A tryptophan sits in a loop of the target, followed directly by an arginine, an asparagine and a tyrosine, with hydrophobic residues from helices and strands nearby. The target sequence comes from an ISL3 family transposase of Rhodoblastus and may be just one domain of it.

Target: MAESAPPTIADLKRMGLTGVLPLCRDCKHSGAVDFDALHLPDDTPFPLILRARRFRCEHCGSRDCQVTPDWRNYRASGMGR

Starting antibody Fv: VH: QVQLQQSGPELVRPGASVKMSCKASGYTSPMYPLHWVKQRPGQALEWIGMIAPAFGFLTLNQKFRGKATLNVDKSSNTAYMQLSSLTSEDSAVYYCARQERRKDYWGQGTTLTVSS VL: DIQMTQSPASLSASVGETVTITCRASENIKKYLTWYQQKQGKSPQLLVYNANKLAEGVPSRFSGSGSGTQFSLKINSLQPEDFGGYFCQHLDTQLSTFGGGTKLEVK

Backbone model:
């Protein structure tokens, strides 16, 4: 068995995702950030997005955020398979 | 066609733990999240949590923290859920589900009965 | 947490009738609402996603509408296979919540 490489922004786009959801760990506020707004290469691995971009909470200004794929609308976006 | 095959029914005593499985067959992508859902008889569905191991991501409903543990064995394409410290409130049918783009796949359910 | 209030809890109708089931969210959830059908003894099946998009293979007599806090599922010209349970769901990456369900029974 081998460890899988993490998915990249390109992989997420192929799944139909449009962006990420930073979640503030201090106040629990979250907002969507489209992949284009990240200004990262499409070959950027997902775990590096938080390290490559310092998210700041729109509600409280905290930099203590986690990032997840935006699972809310992937069914309707992108090219279906 | 595509199926999520869940393990068979379980009859257990209070205080025990149980581990149930959910194995994907067919052409479903493991990069989509896998969800676990509880349904007690005659009641609504209750979301337990989801796991997306390709992203290192796991989220549990707060009500199930300390109760449910989610894992995936990628080599066998099988997800597992362990429920601990069982009580009669845990008696239910448990479903796994993979929500893909325009199509969902749901397992057939695993019935858990907790009785003395 | 977001509460999903589904109504009616039970509904009797005849084949050929048109019925509407509603779901109300306690907060604005935009279009992120899903409808499922669940026949007795079976697992749920996806009907509608993103409030108004039909899932693969779902007959056109089903339609969803709404946004924000008020959503509806409409079934035109009921068929015998349409009787059963119906649930709405809101999914966020942090939490998912189901409505209490509607039992659609033959009159």
């Amino acid at each position: 068995m081998a460890e899988s490489a993490p998915p990249t922004i390109a992989d997420l786009k192929r799944m139909g995702l449009t962006g990420v959801l930073p979640l503030c760990r201090d106040c629990k506020h979250s907002g969507a950030v489209d992949f284009d707004a990240l200004h990262l290469p499409d070959d950027t691995p997902f775990p590096l997005i938080l390290r490559a971009r310092r998210f700041r909470c729109e509600h409280c200004g905290s930099r203590d955020c986690q990032v997840t794929p935006d699972w809310r609308n992937y069914r309707a976006s992108g090219m279906g398979r | 066609q595509v199926q999520l095959q869940q393990s068979g029914p379980e009859l257990v005593r209070p205080g025990a733990s149980v581990k149930m499985s959910c194995k994907a067959s067919g052409y479903t992508s493991p990069m989509y999240p896998l969800h676990w859902v509880k349904q007690r008889p005659g009641q609504a569905l209750e979301w337990i949590g989801m796991i997306a191991p390709a992203f290192g991501f796991l989220t549990l409903n707060q009500k199930f923290r300390g109760k449910a543990t989610l894992n995936v064995d990628k080599s066998s394409n099988t997800a597992y859920m362990q429920l601990s410290s069982l009580t009669s409130e845990d008696s239910a049918v448990y479903y796994c589900a993979r929500q893909e783009r325009r199509k969902d796949y749901w397992g057939q359910g695993t019935t858990l009965t907790v009785s003395s | 947490d977001i509460q999903m209030t589904q109504s009616p809890a039970s509904l009797s109708a005849s084949v050929g009738e048109t019925v509407t089931i509603t779901c109300r969210a306690s907060e604005n959830i935009k279009k992120y609402l899903t409808w499922y059908q669940q026949k007795q003894g079976k697992s749920p099946q996806l009907l509608v996603y993103n409030a108004n998009k039909l899932a693969e293979g779902v007959p056109s007599r089903f339609s969803g509408s709404g946004s924000g806090t008020q959503f509806s599922l409409k079934i035109n010209s009921l068929q015998p296979e349409d009787f059963g349970g119906y649930f709405c769901q809101h999914l966020d990456t942090q939490l998912s919540t189901f409505g209490g369900g509607t039992k659609l029974e033959v009159k």

Nothing here is measured: the structures are predicted, and each effect comes from comparing modelled interfaces. Binder residues are marked HC (heavy chain) or LC (light chain) and numbered sequentially along each chain; unmarked residues are the target's. Each variant is built on the parent, the best design so far.

The first variant combines HC M31L in CDR-H1 with HC R101K in CDR-H3. The methionine rests against P7 and M15, the arginine against Y74. By the model's reckoning, it binds about as well as the parent, which stays. The leucine keeps the methionine's partners, while the lysine trades Y74 for M15, G16, G78 and G80. Both edits conserve chemistry, which probably explains the tolerance.

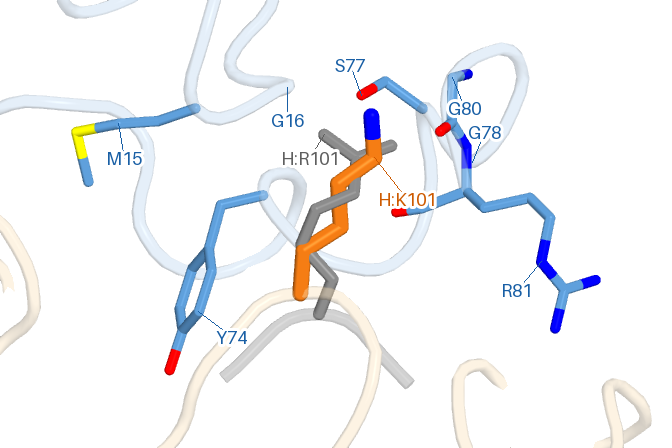
HC R101K near M15, G16 and Y74, with the old side chain gray, the new one orange and target residues blue. Each close-up shows one of several predicted models, with close polar atoms joined by dashes; some don't hold up in repeat predictions, and the text doesn't count them.

HC F55L and HC F57Y alter CDR-H2. HC F55 lies among P7, L12, M15, F46, P69 and W71, and HC F57 touches T68. Swap these in and predicted binding is about level, so the parent stands. The smaller leucine keeps only P7, F46 and W71, but the tyrosine adds P69 and hydrogen-bonds to W71. Gain may offset loss.

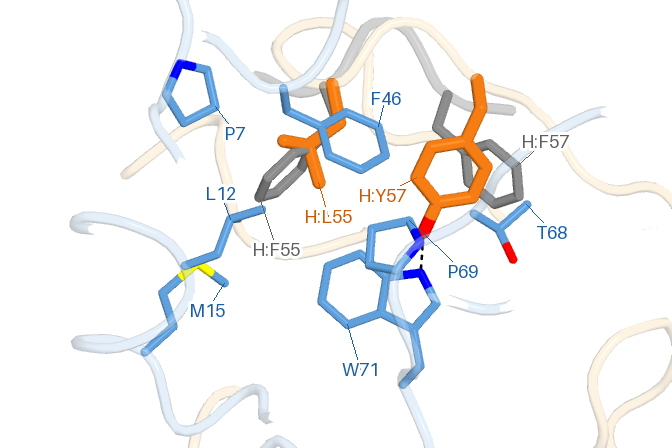
HC F55L and HC F57Y among P7, F46, T68, P69 and W71.

HC R102G and HC K103L remove positive charges from CDR-H3, where both old side chains only graze R75. Given these edits, the variant is expected to surpass the parent in binding, and it becomes the new parent. Neither new residue holds a lasting contact. Elsewhere, the HC M31 backbone hydrogen-bonds to W71, LC K31 bonds to N73 and HC F57 reaches Q66, while HC Y32 and HC Q99 release Y74 and HC D104 loses its salt bridge to R75. Less repulsion near R75, or a more pliable loop, may let the binder resettle.

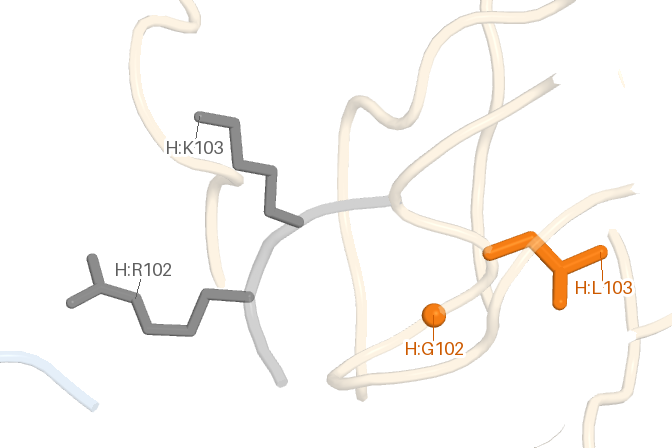
HC R102G and HC K103L, with the earlier binder overlaid on the new pose and no target residue close enough to draw.

HC R101E comes with LC T93Y in CDR-L3. The arginine leans on Y74; the threonine nestles among L21, D70, W71 and R72 and hydrogen-bonds to T68. The pair sharply reduces predicted affinity and is dropped. The model cannot place this variant reliably. Tyrosine may be too large for the threonine's niche, though the charge reversal could also be responsible.

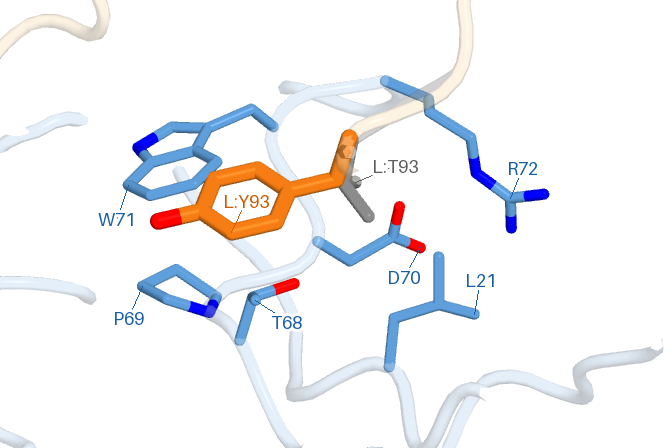
LC T93Y overlaid on the parent's pose, near L21, T68, W71 and R72.

LC K53N changes a CDR-L2 residue with no persistent contact, and LC L91I a CDR-L3 residue that brushes R72. The model rates this variant about as good a binder as the parent, which is retained. The asparagine stays clear and the isoleucine still only brushes R72, so both positions seem peripheral.

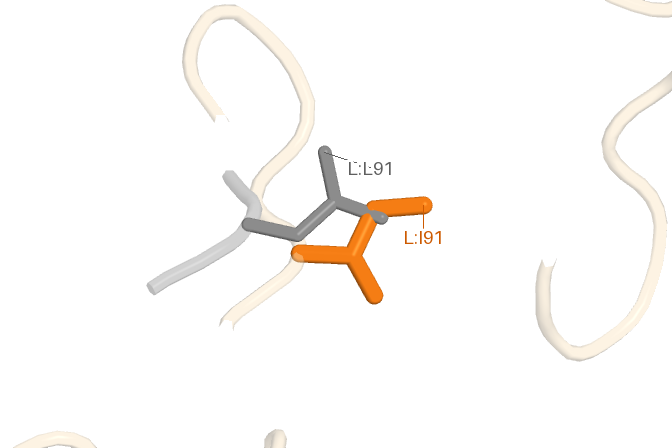
LC L91I, with no target residue near enough to show.

HC P33M and LC Y32D edit the first CDR of each chain. The proline sits against W71, and the tyrosine both lies against and hydrogen-bonds to R72 and N73. With these in, the binder ends up far weaker in prediction, and the parent stays. No dependable pose emerges. Aspartate might seem a match for R72, but it gives up the ring's broad surface, while methionine lacks proline's rigidity.

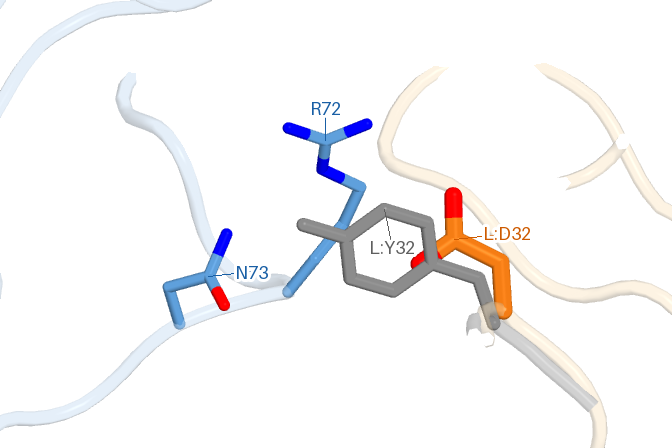
LC Y32D overlaid on the parent's pose beside R72 and N73.

HC F55I is paired with HC F57Y. In this parent, HC F55 contacts P7, L12, F46, P69 and W71, and HC F57 contacts F46, Q66, V67, T68 and W71. The variant is expected to fall far short of the parent in binding and is set aside. Its placement is uncertain. The same tyrosine was tolerated beside leucine, so isoleucine's branching close to the backbone is a suspect, but the parent has also changed since then.

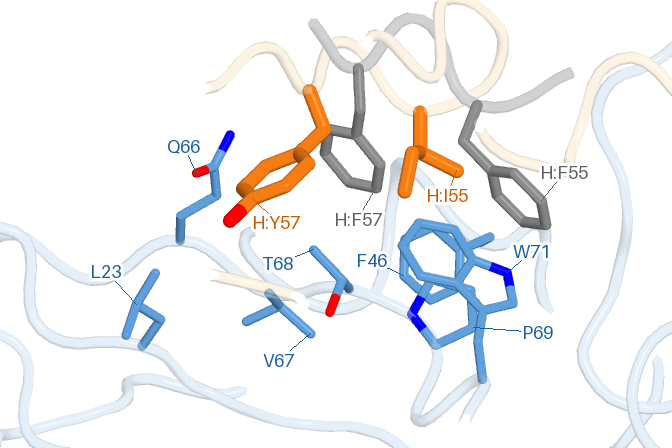
HC F55I and HC F57Y near F46, Q66, T68 and W71.

HC E100H and LC T93V edit both third CDRs. The glutamate skims W71 and Y74; the threonine touches L21, D70, W71 and R72 and bonds to T68. Together they greatly enhance predicted affinity, and both are carried forward. The histidine settles against M15 and Y74, and the valine keeps L21, W71 and R72 without the hydrogen bond. HC A54 gains P7 and HC R101 gains a backbone hydrogen bond to Y74, while HC M31 loses its bond to W71. A ring and a small hydrophobe plausibly suit these largely nonpolar surfaces, though their shares cannot be separated.

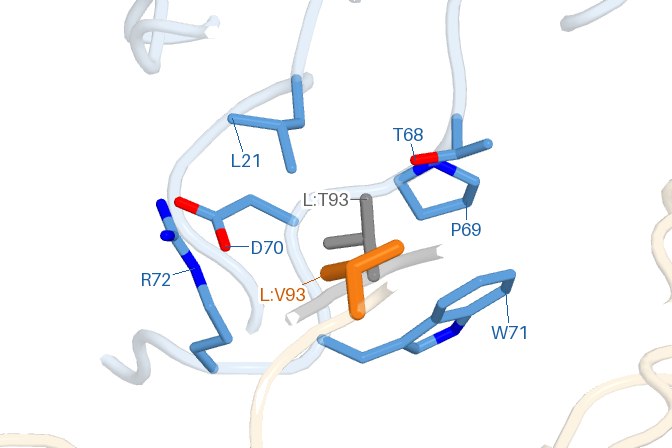
LC T93V among L21, T68, W71 and R72.

HC P33N replaces the proline against W71, and LC Q94R the CDR-L3 glutamine against L23. By the model's reckoning, this is a much weaker binder, so the parent holds. There is no trustworthy pose to inspect. Losing the proline is again a candidate cause, as is putting a charge beside hydrophobic L23.

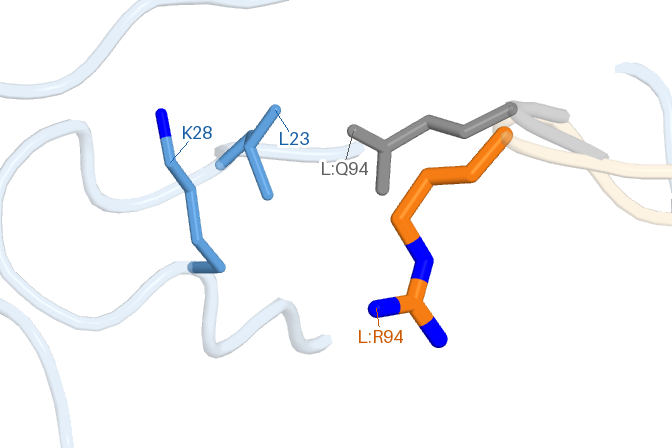
LC Q94R overlaid on the parent's pose near L23 and K28.

HC H100E and HC G102R restore starting residues. The histidine contacts M15 and Y74, and the glycine has no regular partner. Swap them back and modelled binding is far weaker; the parent is kept. The glutamate makes a backbone hydrogen bond to Y74 but misses M15, and the arginine bonds to the R72 backbone. HC R101 loses Y74, and LC N50 loses its own bond to the R72 backbone. The new bonds apparently cannot replace the lost packing.

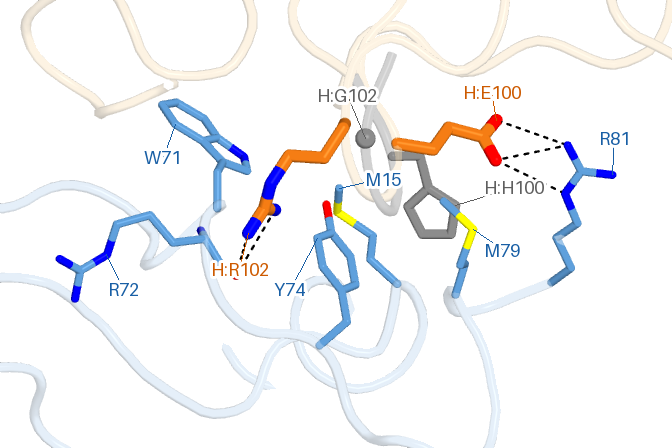
HC H100E and HC G102R near M15, W71, R72 and Y74.

HC A52Y enlarges a CDR-H2 alanine touching W71, and HC H100M replaces the ring against M15 and Y74. This variant is expected to bind far less well than the parent and is discarded. The model finds no convincing arrangement. Tyrosine may crowd W71, or flexible methionine may be a poor substitute for a flat ring.

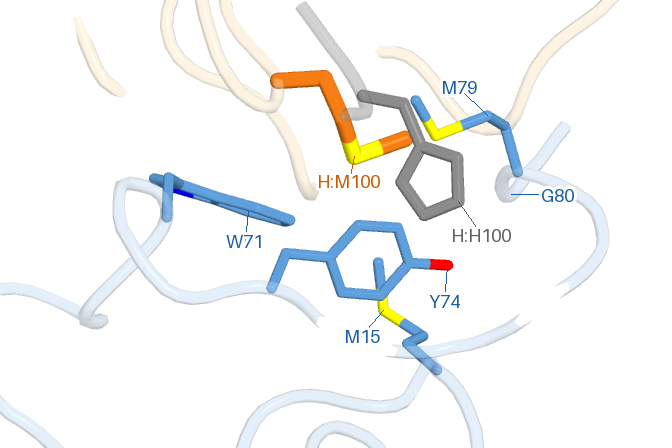
HC H100M near M15, W71 and Y74.

HC F57L changes the ring against T68 and W71. It comes with HC R101Q, where the arginine lies on Y74 and makes hydrogen bonds involving the backbone with Y74 and R75. The substitutions are roughly neutral for predicted affinity, leaving the parent in place. Leucine keeps both partners, and glutamine keeps the Y74 packing without the bonds. HC Y27 and HC T28 pick up R81, perhaps compensating, while LC Q94 leaves L23. A positive charge at HC 101 appears dispensable.

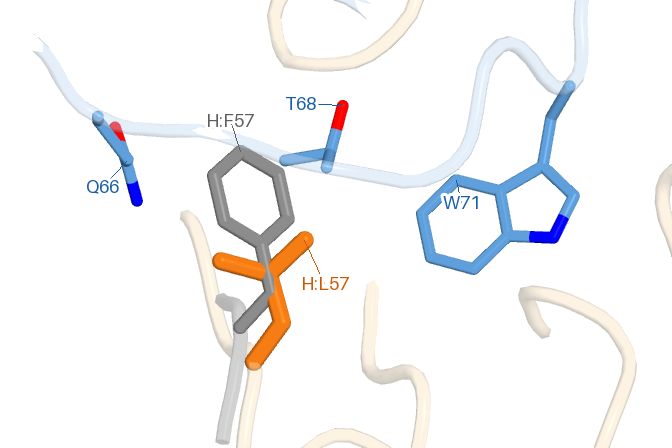
HC F57L beside Q66, T68 and W71.

HC H100E now accompanies LC L91H. The histidine contacts M15 and Y74, and the leucine is at the fringe of R72. The model makes this a much weaker binder, and the parent continues. Glutamate again offers only a backbone hydrogen bond to Y74, and LC H91 merely grazes W71 and R72. HC R101 loses its Y74 bond and LC D92 its salt bridge to R72. The repeated drop points toward HC H100 mattering, although neither reversion isolates it.

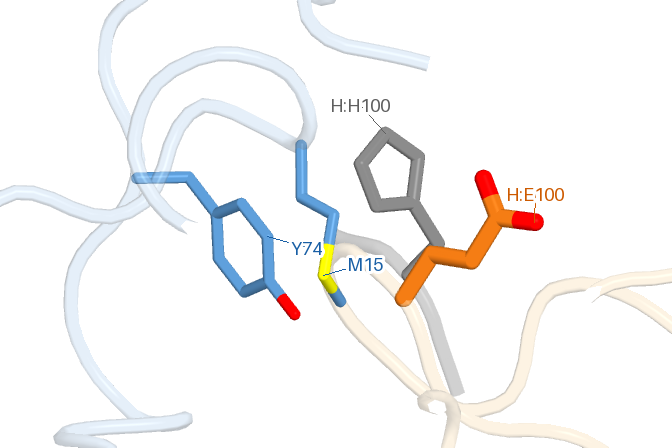
HC H100E beside M15 and Y74.

HC A54R replaces a CDR-H2 alanine against P7, and LC Y32T the tyrosine that covers R72 and N73 and bonds to N73. With both, the binder ends up far weaker by prediction, so neither is kept. The pose is unresolved. Arginine may not fit beside P7, and threonine is probably too short to stand in for tyrosine.

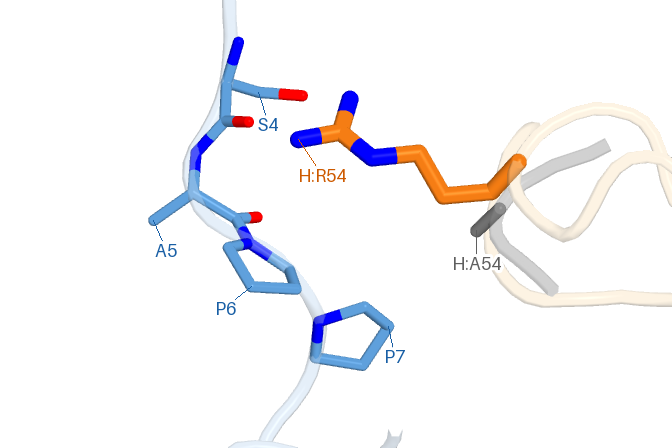
HC A54R overlaid on the parent's pose near A5, P6 and P7.

HC A52E and LC V93N put polar groups where alanine touches W71 and valine touches L21, W71 and R72. Given these edits, the variant is expected to fall short of the parent in binding and is not adopted. Both keep their partners, and the asparagine adds hydrogen bonds to T68 and the backbones of P69 and W71. However, HC R101 loses its Y74 bond and LC K30 approaches the like-charged R72. Stripping water from polar groups beside W71 may cost more than the new bonds return.

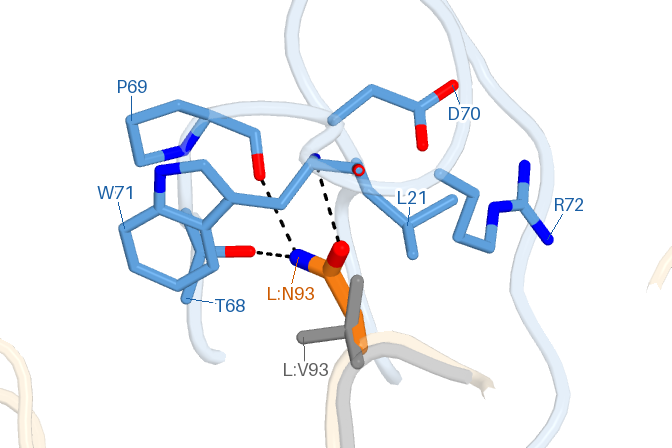
LC V93N among L21, T68, P69, W71 and R72.

LC Y32T is paired with LC D92W in CDR-L3. The tyrosine engages R72 and N73, and the aspartate forms a salt bridge with R72. These substitutions strongly reduce predicted affinity, and the parent remains. No reliable complex results, plausibly because R72 loses both a neighbouring ring and a counter-charge.

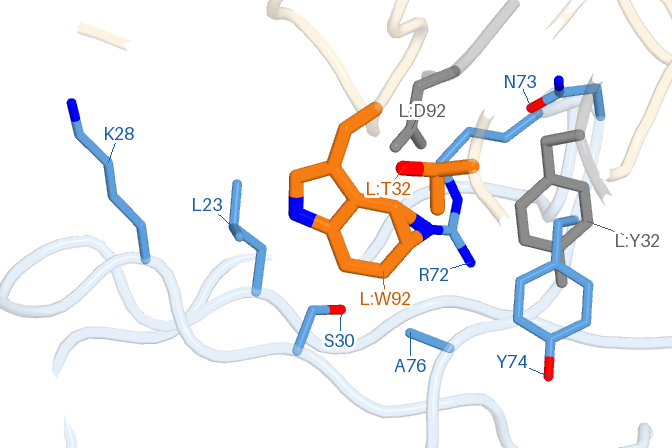
LC D92W and LC Y32T overlaid on the parent's pose near L23, R72 and N73.

The best design overall carries HC E100H, HC R102G, HC K103L and LC T93V. It is predicted to bind far better than the start, with moderate confidence in the modelled interface.

Final design: VH: QVQLQQSGPELVRPGASVKMSCKASGYTSPMYPLHWVKQRPGQALEWIGMIAPAFGFLTLNQKFRGKATLNVDKSSNTAYMQLSSLTSEDSAVYYCARQHRGLDYWGQGTTLTVSS VL: DIQMTQSPASLSASVGETVTITCRASENIKKYLTWYQQKQGKSPQLLVYNANKLAEGVPSRFSGSGSGTQFSLKINSLQPEDFGGYFCQHLDVQLSTFGGGTKLEVK

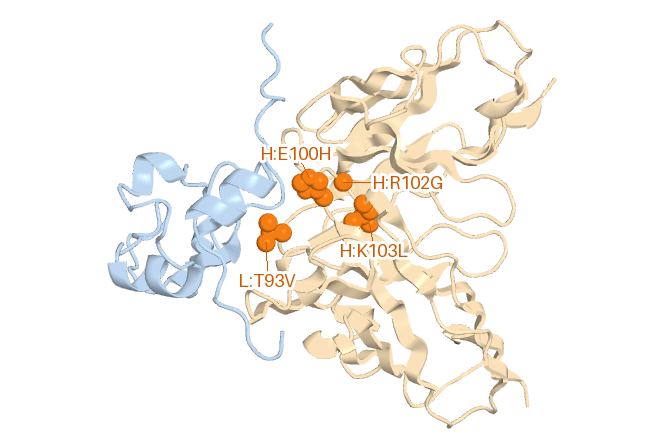
The final complex, with the target pale blue, the binder pale orange and side chains that differ from the start as orange spheres.

The predictions favor surrounding W71 with nonpolar side chains: compact ones at HC P33, HC A52 and LC V93, alongside HC M50 and a ring or leucine at HC 57. The patch of P7, L12, F46 and P69 takes HC F55, with small HC A54 beside P7. M15 and Y74 suit a histidine at HC 100, while R72 and N73 are served by the ring of LC Y32, the charge of LC D92 and hydrogen bonds from LC K31 and LC N50. HC 102 and HC 103 fare better uncharged, and HC 101 tolerates lysine or glutamine.

The models disfavor variants that put bulky or strongly polar groups in the small positions around W71, replace HC P33 or LC Y32, or trade packing for extra hydrogen bonds. Because every edit came with a partner, these preferences remain inferences for any single position.